# Fitting a minibinder to a PadR family regulator

How do you cover oily patches on a protein when charged side chains sit right beside them? Burying hydrocarbon is generally favorable, but taking water away from a charge is costly unless a partner replaces it. That is the problem at this largely helical site on a PadR family transcriptional regulator from the Terrabacteria group.

The target sequence: MSLKHAVLGFLSIAPMSGYDLRKHMEESVAHFWPADQAQIYRTLGHLAADGLVDVRTIPQEGKPDRREHSITEAGLAELDSWLAAPVEYVPSREVFLVRLFFVGRLGTDRVRAVLEERAAEARELAAVLEQTREASEQALAAAGITPTLEMRLRLATLANGLVHARAELDWAQDLLAELTD

The starting binder, 64 residues long: RRRRRRRFSRRIREILEELAEQDISDDIRGAVEYLLKMLDDDDDGSSERAIYFALMLLLSLARR

Modelled complex:
């Protein structure tokens, strides 16, 4: 899976400036697909060079011109082809687990600190994702909007993050309790 | 006191207001107004992720 298909996916929703695209990616998918600003802008340049994205300069009175990126028909075909392809399993690499595997040599105080830090991070992520899910569902409900399939799937990626964050928190707390026995 | 309307928050408001000006259904308009209220009530930016995620959902409907 590459950053280019994530970018094409967002541009299939609406044309966007590079700034707006970066913010949408940071606020919606960063918990499973982090990318920095330089990566995003470089990817937009490659997509434009390949004819998968068009760039239009929009004049703004009293402001710098806005560069708007729009997916092309070729870009949509590339996105659709990628979405239709079989999903390739790629094992994730977990830096934290490598550290946990070896940290015992530094003694129980450091082990406890590492697990407490992880639990705190998991707790914070779960709270953020829960608030995001609740606010989104409340906005749709307040407007009487029945979620579309696409909306349900995007909400499902939040739910997936919640399940993982909560499981991580529970696991870390259980291990901490075992260490204090 | 410190201003809570950062450049990012101003951009969110611009997008929501632009969306509200389009020929959108009353349902989508109601959701946009709900998000604008969330943005107005957000003193420290803590609701930012929630507002952006919901905005992304609404953008897919508005494109239709």
């Amino acid at each position: 899976m590459s950053l280019k298909h994530a970018v094409l996916g967002f541009l299939s929703i609406a044309p966007m400036s590079g700034y707006d695209l970066r913010k949408h990616m940071e606020e919606s998918v960063a918990h499973f697909w982090p990318a920095d600003q330089a990566q995003i802008y470089r990817t937009l340049g490659h997509l434009a060079a390949d004819g998968l994205v068009d760039v239009r300069t929009i004049p703004q009175e009293g402001k710098p011109d806005r560069r708007e990126h729009s997916i092309t028909e070729a870009g949509l075909a590339e996105l659709d082809s990628w979405l239709a392809a079989p999903v390739e399993y790629v094992p994730s690499r977990e830096v934290f687990l490598v550290r946990l595997f070896f940290v015992g040599r530094l003694g129980t105080d450091r082990v406890r600190a590492v697990l407490e830090e992880r639990a705190a991070e998991a707790r914070e992520l779960a709270a953020v994702l829960e608030q995001t899910r609740e606010a989104s569902e409340q906005a749709l409900a307040a407007a009487g909007i029945t979620p579309t399939l696409e909306m349900r799937l995007r909400l499902a990626t939040l739910a997936n993050g919640l399940v993982h964050a909560r499981a991580e928190l529970d696991w870390a707390q259980d291990l901490l309790a075992e260490l204090t026995d | 006191r410190r201003r809570r309307r950062r450049r990012f928050s101003r951009r969110i408001r611009e997008i929501l207001e632009e969306l509200a000006e389009q020929d959108i259904s009353d349902d989508i308009r109601g959701a946009v107004e709900y998000l604008l209220k969330m943005l107005d009530d957000d003193d420290d930016g803590s609701s930012e992720r929630a507002i952006y995620f919901a905005l992304m959902l609404l953008l897919s409907l508005a494109r239709r």

All structures and changes in binding here come from computation, with nothing measured. Each trial edits the best design so far, called the template. Target residues are always marked as such, and all others belong to the binder.

1. What happens with Met38Trp in helix 2 and Leu59Asp in helix 3? The modelled interaction gets much weaker. Met38 rests against target Ala135, while Leu59 only grazes target Ile13 and His24. The variant cannot be placed reliably, so its contacts are unknown. A bulky ring or a new charge near an oily side chain could each be responsible.

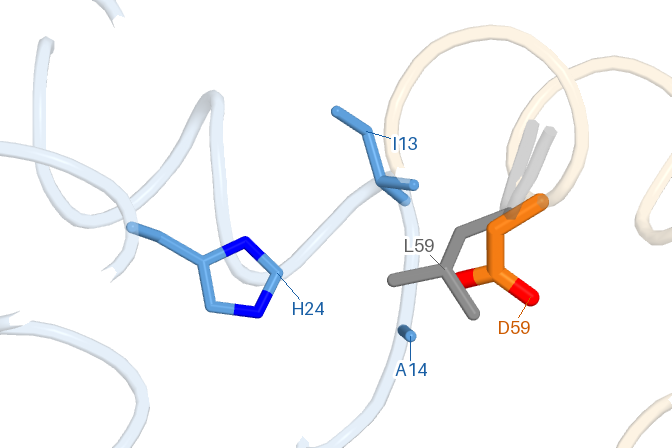
Leu59Asp beside target Ile13, Ala14 and His24, with the old side chain gray, the new one orange and target residues blue. Dashes in these pictures mark polar contacts in a single prediction; the discussion ignores those that don't recur across predictions.

2. How do Arg49Met and Leu57Arg, both in helix 3, fare? They come out far behind in the prediction. Arg49 hydrogen-bonds to the backbone of target Glu27, and Leu57 nestles against target Met151, Arg154 and Leu155. No trustworthy arrangement emerges for the variant, but methionine cannot donate that bond, and Arg57 would plausibly bury one positive charge beside another.

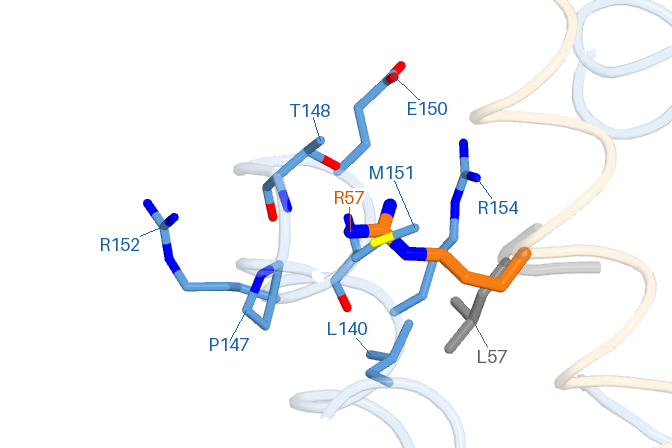
Leu57Arg, laid onto the template's pose, near target Met151 and Arg154.

3. What about Met56His and Leu57Met, neighbors in helix 3? The predicted effect is negative. Met56 lies against target Phe10, Ile13 and Arg154, and Leu57 shares that arginine. With the variant's placement uncertain, one can only infer that polar histidine suits the oily patch poorly, or that flexible methionine fits less snugly than leucine.

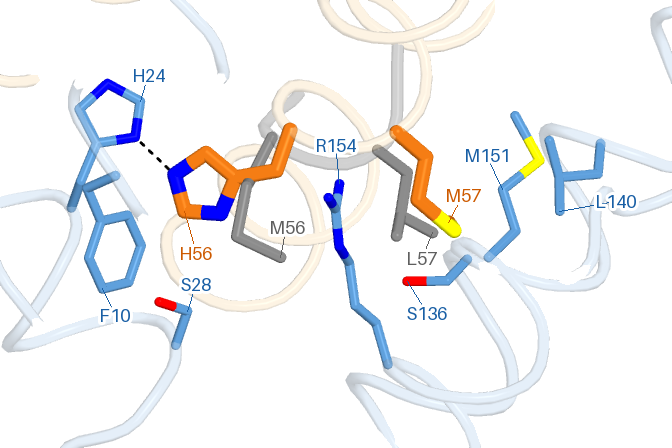
Met56His and Leu57Met with target Phe10, His24, Met151 and Arg154.

4. What do Asp27Asn in helix 2 and Ala54Ile in helix 3 do? The modelled interaction gets stronger, and both edits enter the template. Asn27 keeps the contact with target Ile145 and adds a hydrogen bond to the backbone of target Ala143, its amide offering a donor that aspartate lacks. Ala54 meets only target Ser136, whereas Ile54 also reaches target Ala135 and Ala139. Either gain may outweigh the packing lost at Tyr34, Met38 and Leu57.

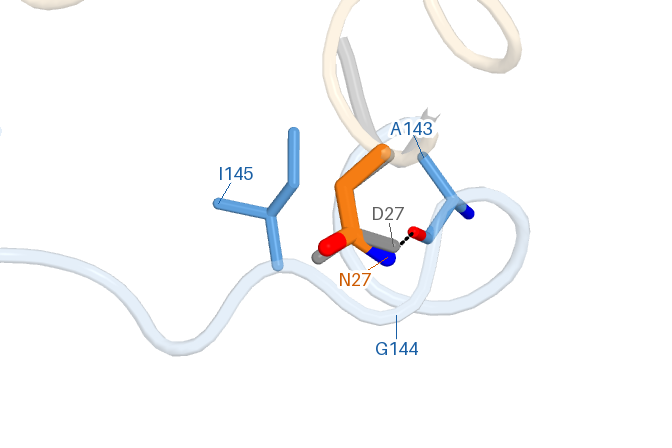
Asp27Asn beside target Ala143, Gly144 and Ile145.

5. How does the reversal Asn27Asp combine with Phe53Trp in helix 3? The pair is predicted to be very harmful. Position 27 loses its bond to target Ala143. Trp53 keeps phenylalanine's contacts with target Ser28, Thr132, Leu155 and Leu158 but leaves target Arg154. Met56 and Arg63 also lose some packing, so the larger ring may be nudging the helix out of place.

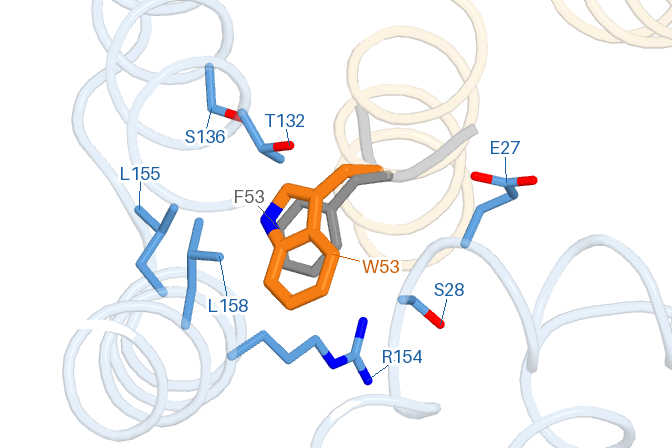
Phe53Trp among target Ser28, Thr132, Arg154 and Leu158.

6. What follows from Arg11Ile in helix 1 together with Leu59Ile? The variant comes out behind in the prediction. Ile11 still touches target Tyr19 but gives up arginine's salt bridge to target Asp20. That loss may matter more than removing a positive charge near target Arg66, or than the closer contact Ile59 makes with target Ile13.

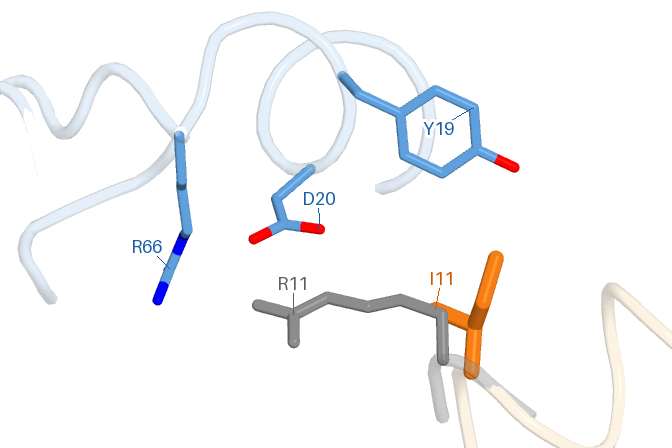
Arg11Ile with target Tyr19, Asp20 and Arg66.

7. How does helix 2 respond to Ile28Tyr and Ala31Ile? The predicted effect is strongly negative. Both original residues merely brush the target. Tyr28 now leans on target Ile145, and Ile31 on target Ala139, Leu140 and Ala143. These added contacts do not explain the result, though crowding is a possibility.

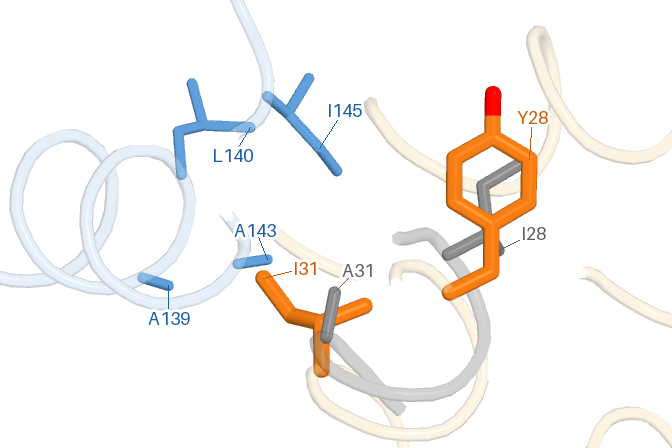
Ala31Ile and Ile28Tyr near target Ala139, Leu140, Ala143 and Ile145.

8. What if Ile54Val and Leu57Phe redistribute bulk along helix 3? The modelled interaction is essentially unchanged, and the template stays. The shorter Val54 lets go of target Ala135, while Phe57 keeps target Met151 and Arg154 and adds target Leu140 and Leu155. A loss and a gain may cancel, or both positions may simply accept a range of hydrophobic shapes.

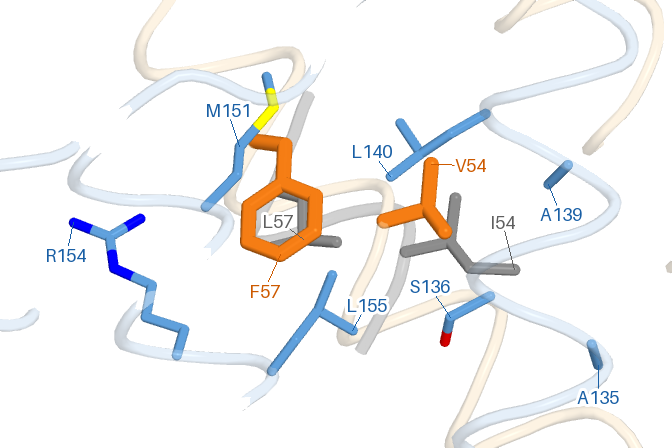
Leu57Phe and Ile54Val with target Ala135, Ala139, Leu140 and Met151.

9. Where do Arg49Ala and Ser60Glu, both in helix 3, leave the design? It finishes about level in the prediction, and neither edit is kept. Ala49 loses a salt bridge to target Glu27 and contact with target Val128. Glu60 turns serine's hydrogen bond with target Arg154 into a salt bridge and touches target Ile13 and Glu150. One charge pair may be substituting for the other.

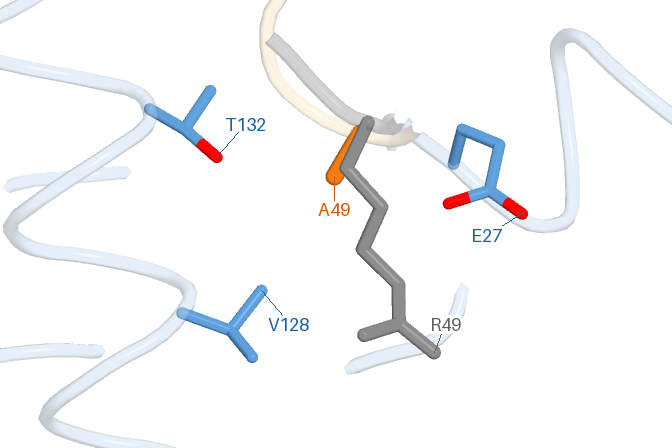
Arg49Ala beside target Glu27, Val128 and Thr132.

10. What comes of Ala31Leu with Met56Leu? This pair comes out ahead in the prediction and is carried forward. Where alanine hardly reaches the target, Leu31 settles against target Ala139, Ala143 and Ile145, a nonpolar surface that should suit it. Leu56 retains target Phe10 and Ile13 while trading target Ser28 and Arg154 for target His24. Better hydrophobic fit is a likely reason, though the two contributions cannot be separated.

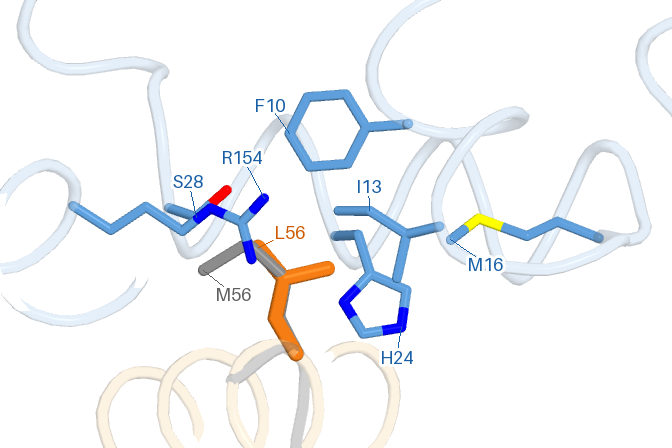
Met56Leu among target Phe10, Ile13, His24 and Arg154.

11. Do Met38Leu and Ser60Ile change the picture? The modelled interaction becomes far weaker. Position 38 goes from skimming target Ala135 to having no lasting contact. Ile60 presses against target Ile13, Glu150 and Arg154, but cannot make serine's hydrogen bond to that arginine. Covering charged groups without offering a polar partner may be costly, although the loss of Met38 could also matter.

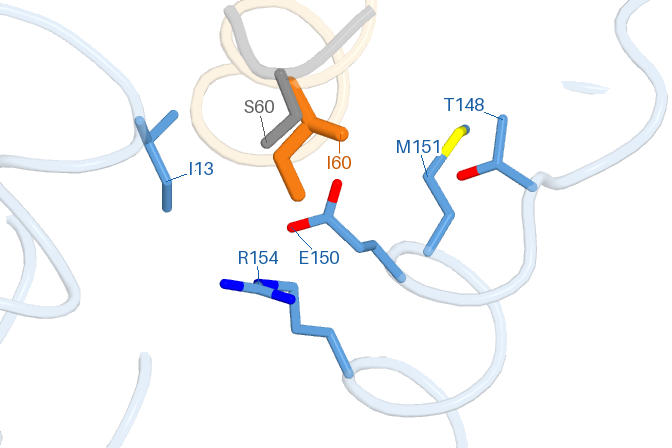
Ser60Ile with target Ile13, Glu150 and Arg154.

12. What is the effect of Gly30Ala in helix 2 and Tyr52Ala in helix 3? They are predicted to be helpful, and both join the template. Ala30 firms up a faint contact with target Ala143, and alanine generally favors helices more than glycine does. Ala52 keeps target Glu27 but gives up target Lys23 and His24. Meanwhile Phe8 in helix 1 gains contact with target Tyr19 and Lys23, and its backbone hydrogen-bonds to that tyrosine. Removing the ring may let helix 1 approach, offsetting the lost salt bridge from Glu48 to target Lys23 and Leu56's lost contact with target Ile13.

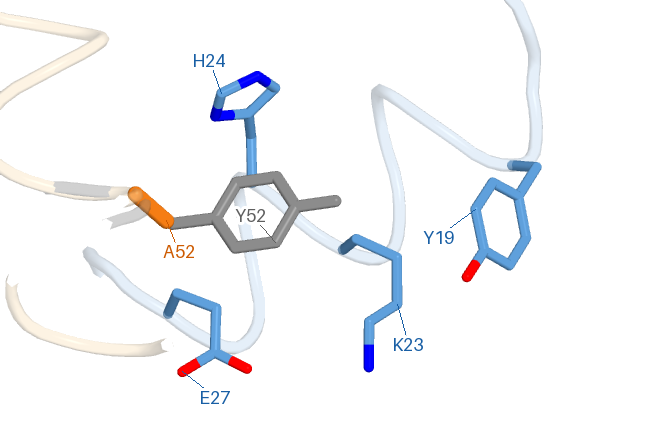
Tyr52Ala near target Tyr19, Lys23, His24 and Glu27.

13. How do Glu48Asp and Leu56Ser play out in helix 3? The variant falls far behind in the prediction. Asp48, like glutamate, leaves a negative charge near target Glu27. Ser56 makes a backbone hydrogen bond to target Arg154 but abandons leucine's contacts with target Phe10 and His24. Uncovering those rings plausibly costs more than scattered new contacts elsewhere repay, and Arg49 also loses its bond to the backbone of target Glu26.

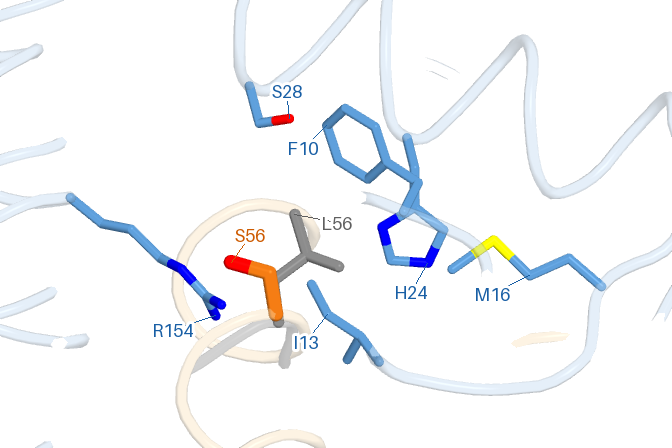
Leu56Ser among target Phe10, Ile13, His24 and Arg154.

14. What about Leu31His with Arg63Lys, in the binder's tail? The predicted effect is large and negative. In the template, Leu31 covers target Ala139, Ala143 and Ile145, and Arg63 forms a salt bridge with target Glu150. The variant has no dependable modelled position. Since lysine preserves the charge, a polar ring on that nonpolar patch is the likelier culprit, but this is an inference.

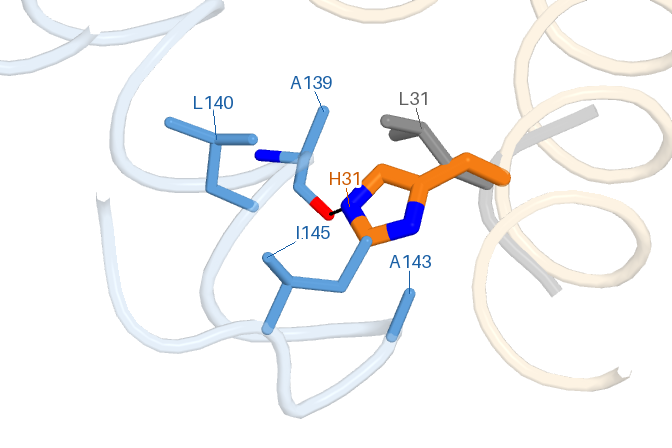
Leu31His beside target Ala139, Leu140, Ala143 and Ile145.

15. What do Phe8Lys and Leu31Val bring? Together they are predicted to be very harmful. Lys8 gains a salt bridge to target Glu27 and still touches target Lys23, but loses phenylalanine's hold on target Tyr19 and His24. Val31 reaches only target Ala143, and Arg7, Ala30 and Tyr34 shed contacts too. The new charge pair apparently cannot replace the packing lost along both helices.

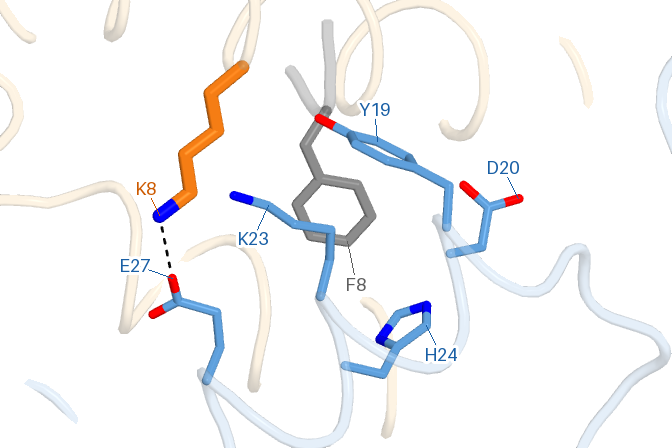
Phe8Lys with target Tyr19, Lys23, His24 and Glu27.

16. How do Ser46Gln, in the loop before helix 3, and Ala50Asn, within that helix, fare? The predicted effect is roughly neutral, so the template stands. The original residues scarcely meet the target. Both amides hydrogen-bond to target Thr132, and Gln46 also bonds to the backbone of target Val128. Elsewhere, Glu48 regains its salt bridge while Arg63 loses its own. The new hydrogen bonds may only repay the cost of displacing water.

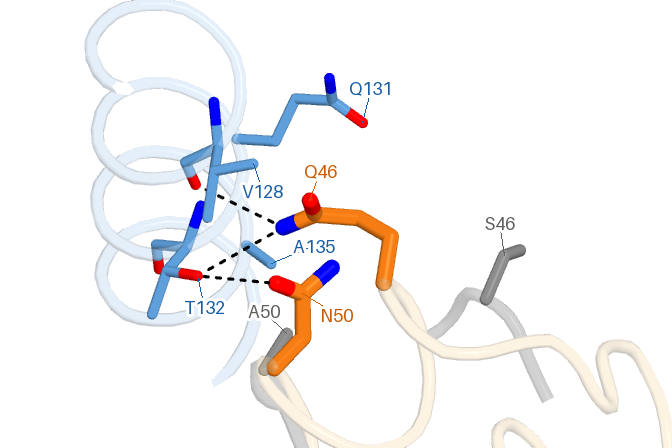
Ser46Gln and Ala50Asn near target Val128, Gln131, Thr132 and Ala135.

17. What happens when Leu36Met in helix 2 accompanies Leu57Met? The pair is predicted to be harmless but offers no clear gain, and is not kept. Position 36 has no consistent target contact either way. Met57 keeps target Met151 and exchanges target Arg154 for target Ser136 and Leu140. This tolerance points toward Met56His as the trouble in trial 3, although the template has changed since then.

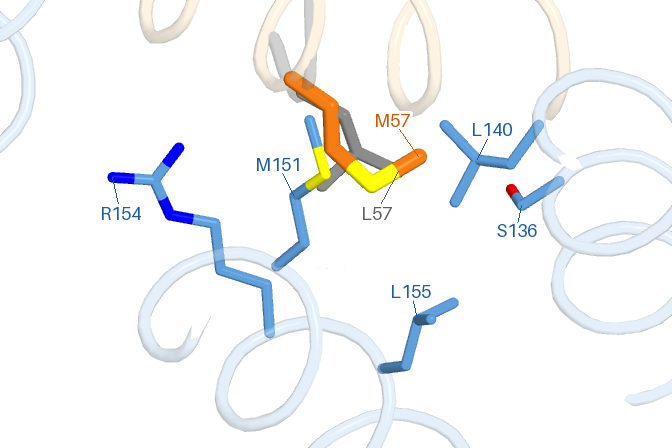
Leu57Met among target Ser136, Leu140, Met151 and Arg154.

The best design is the template from trial 12, which comes out far ahead of the start in the prediction and has a confidently modelled interface. It carries Asp27Asn, Gly30Ala, Ala31Leu, Tyr52Ala, Ala54Ile and Met56Leu.

Its sequence: RRRRRRRFSRRIREILEELAEQDISDNIRALVEYLLKMLDDDDDGSSERAIAFILLLLLSLARR

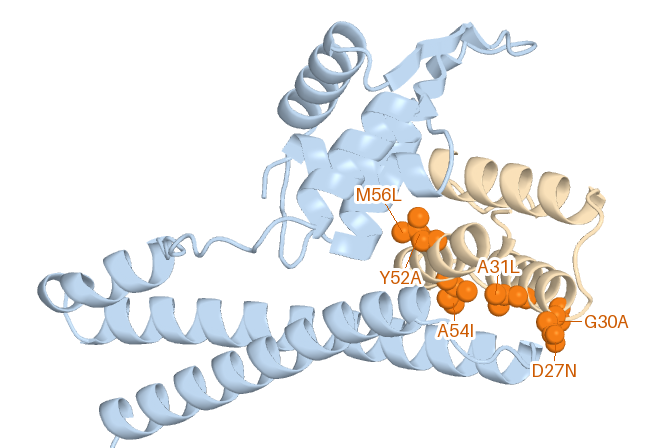
The whole final complex, with the target pale blue, the binder pale orange and side chains that differ from the start as orange spheres.

What does this target want from a binder? Because the edits come in pairs, preferences at single positions remain inferences. The predictions favor a hydrophobic face on helix 3: Phe53 against target Thr132 and Leu158, Ile54 over target Ala135 and Ala139, Leu56 against target Phe10 and His24, and Leu57 and Leu61 around target Met151. Position 57 appears to accept phenylalanine or methionine as well.

On helix 2, they favor Ala30 and Leu31 over the nonpolar patch around target Ala143, with Asn27 donating a hydrogen bond to the backbone there. A small residue at 52 goes with aromatic Phe8 reaching target Tyr19. The target's charges are met by polar partners: Arg11 for target Asp20, serine or perhaps glutamate at 60 for target Arg154, and Arg63 for target Glu150.

The predictions disfavor variants with polar or charged side chains at 8, 31, 56 or 57, isoleucine at 11 or 60, tryptophan at 53, or valine or isoleucine at 31. Every variant altering 28, 38 or 59 also falls behind, so even lightly engaged positions deserve care. Extra contacts alone do not ensure a predicted gain: the favored designs cover the oily patches with side chains of fitting shape and leave the neighboring charges a partner.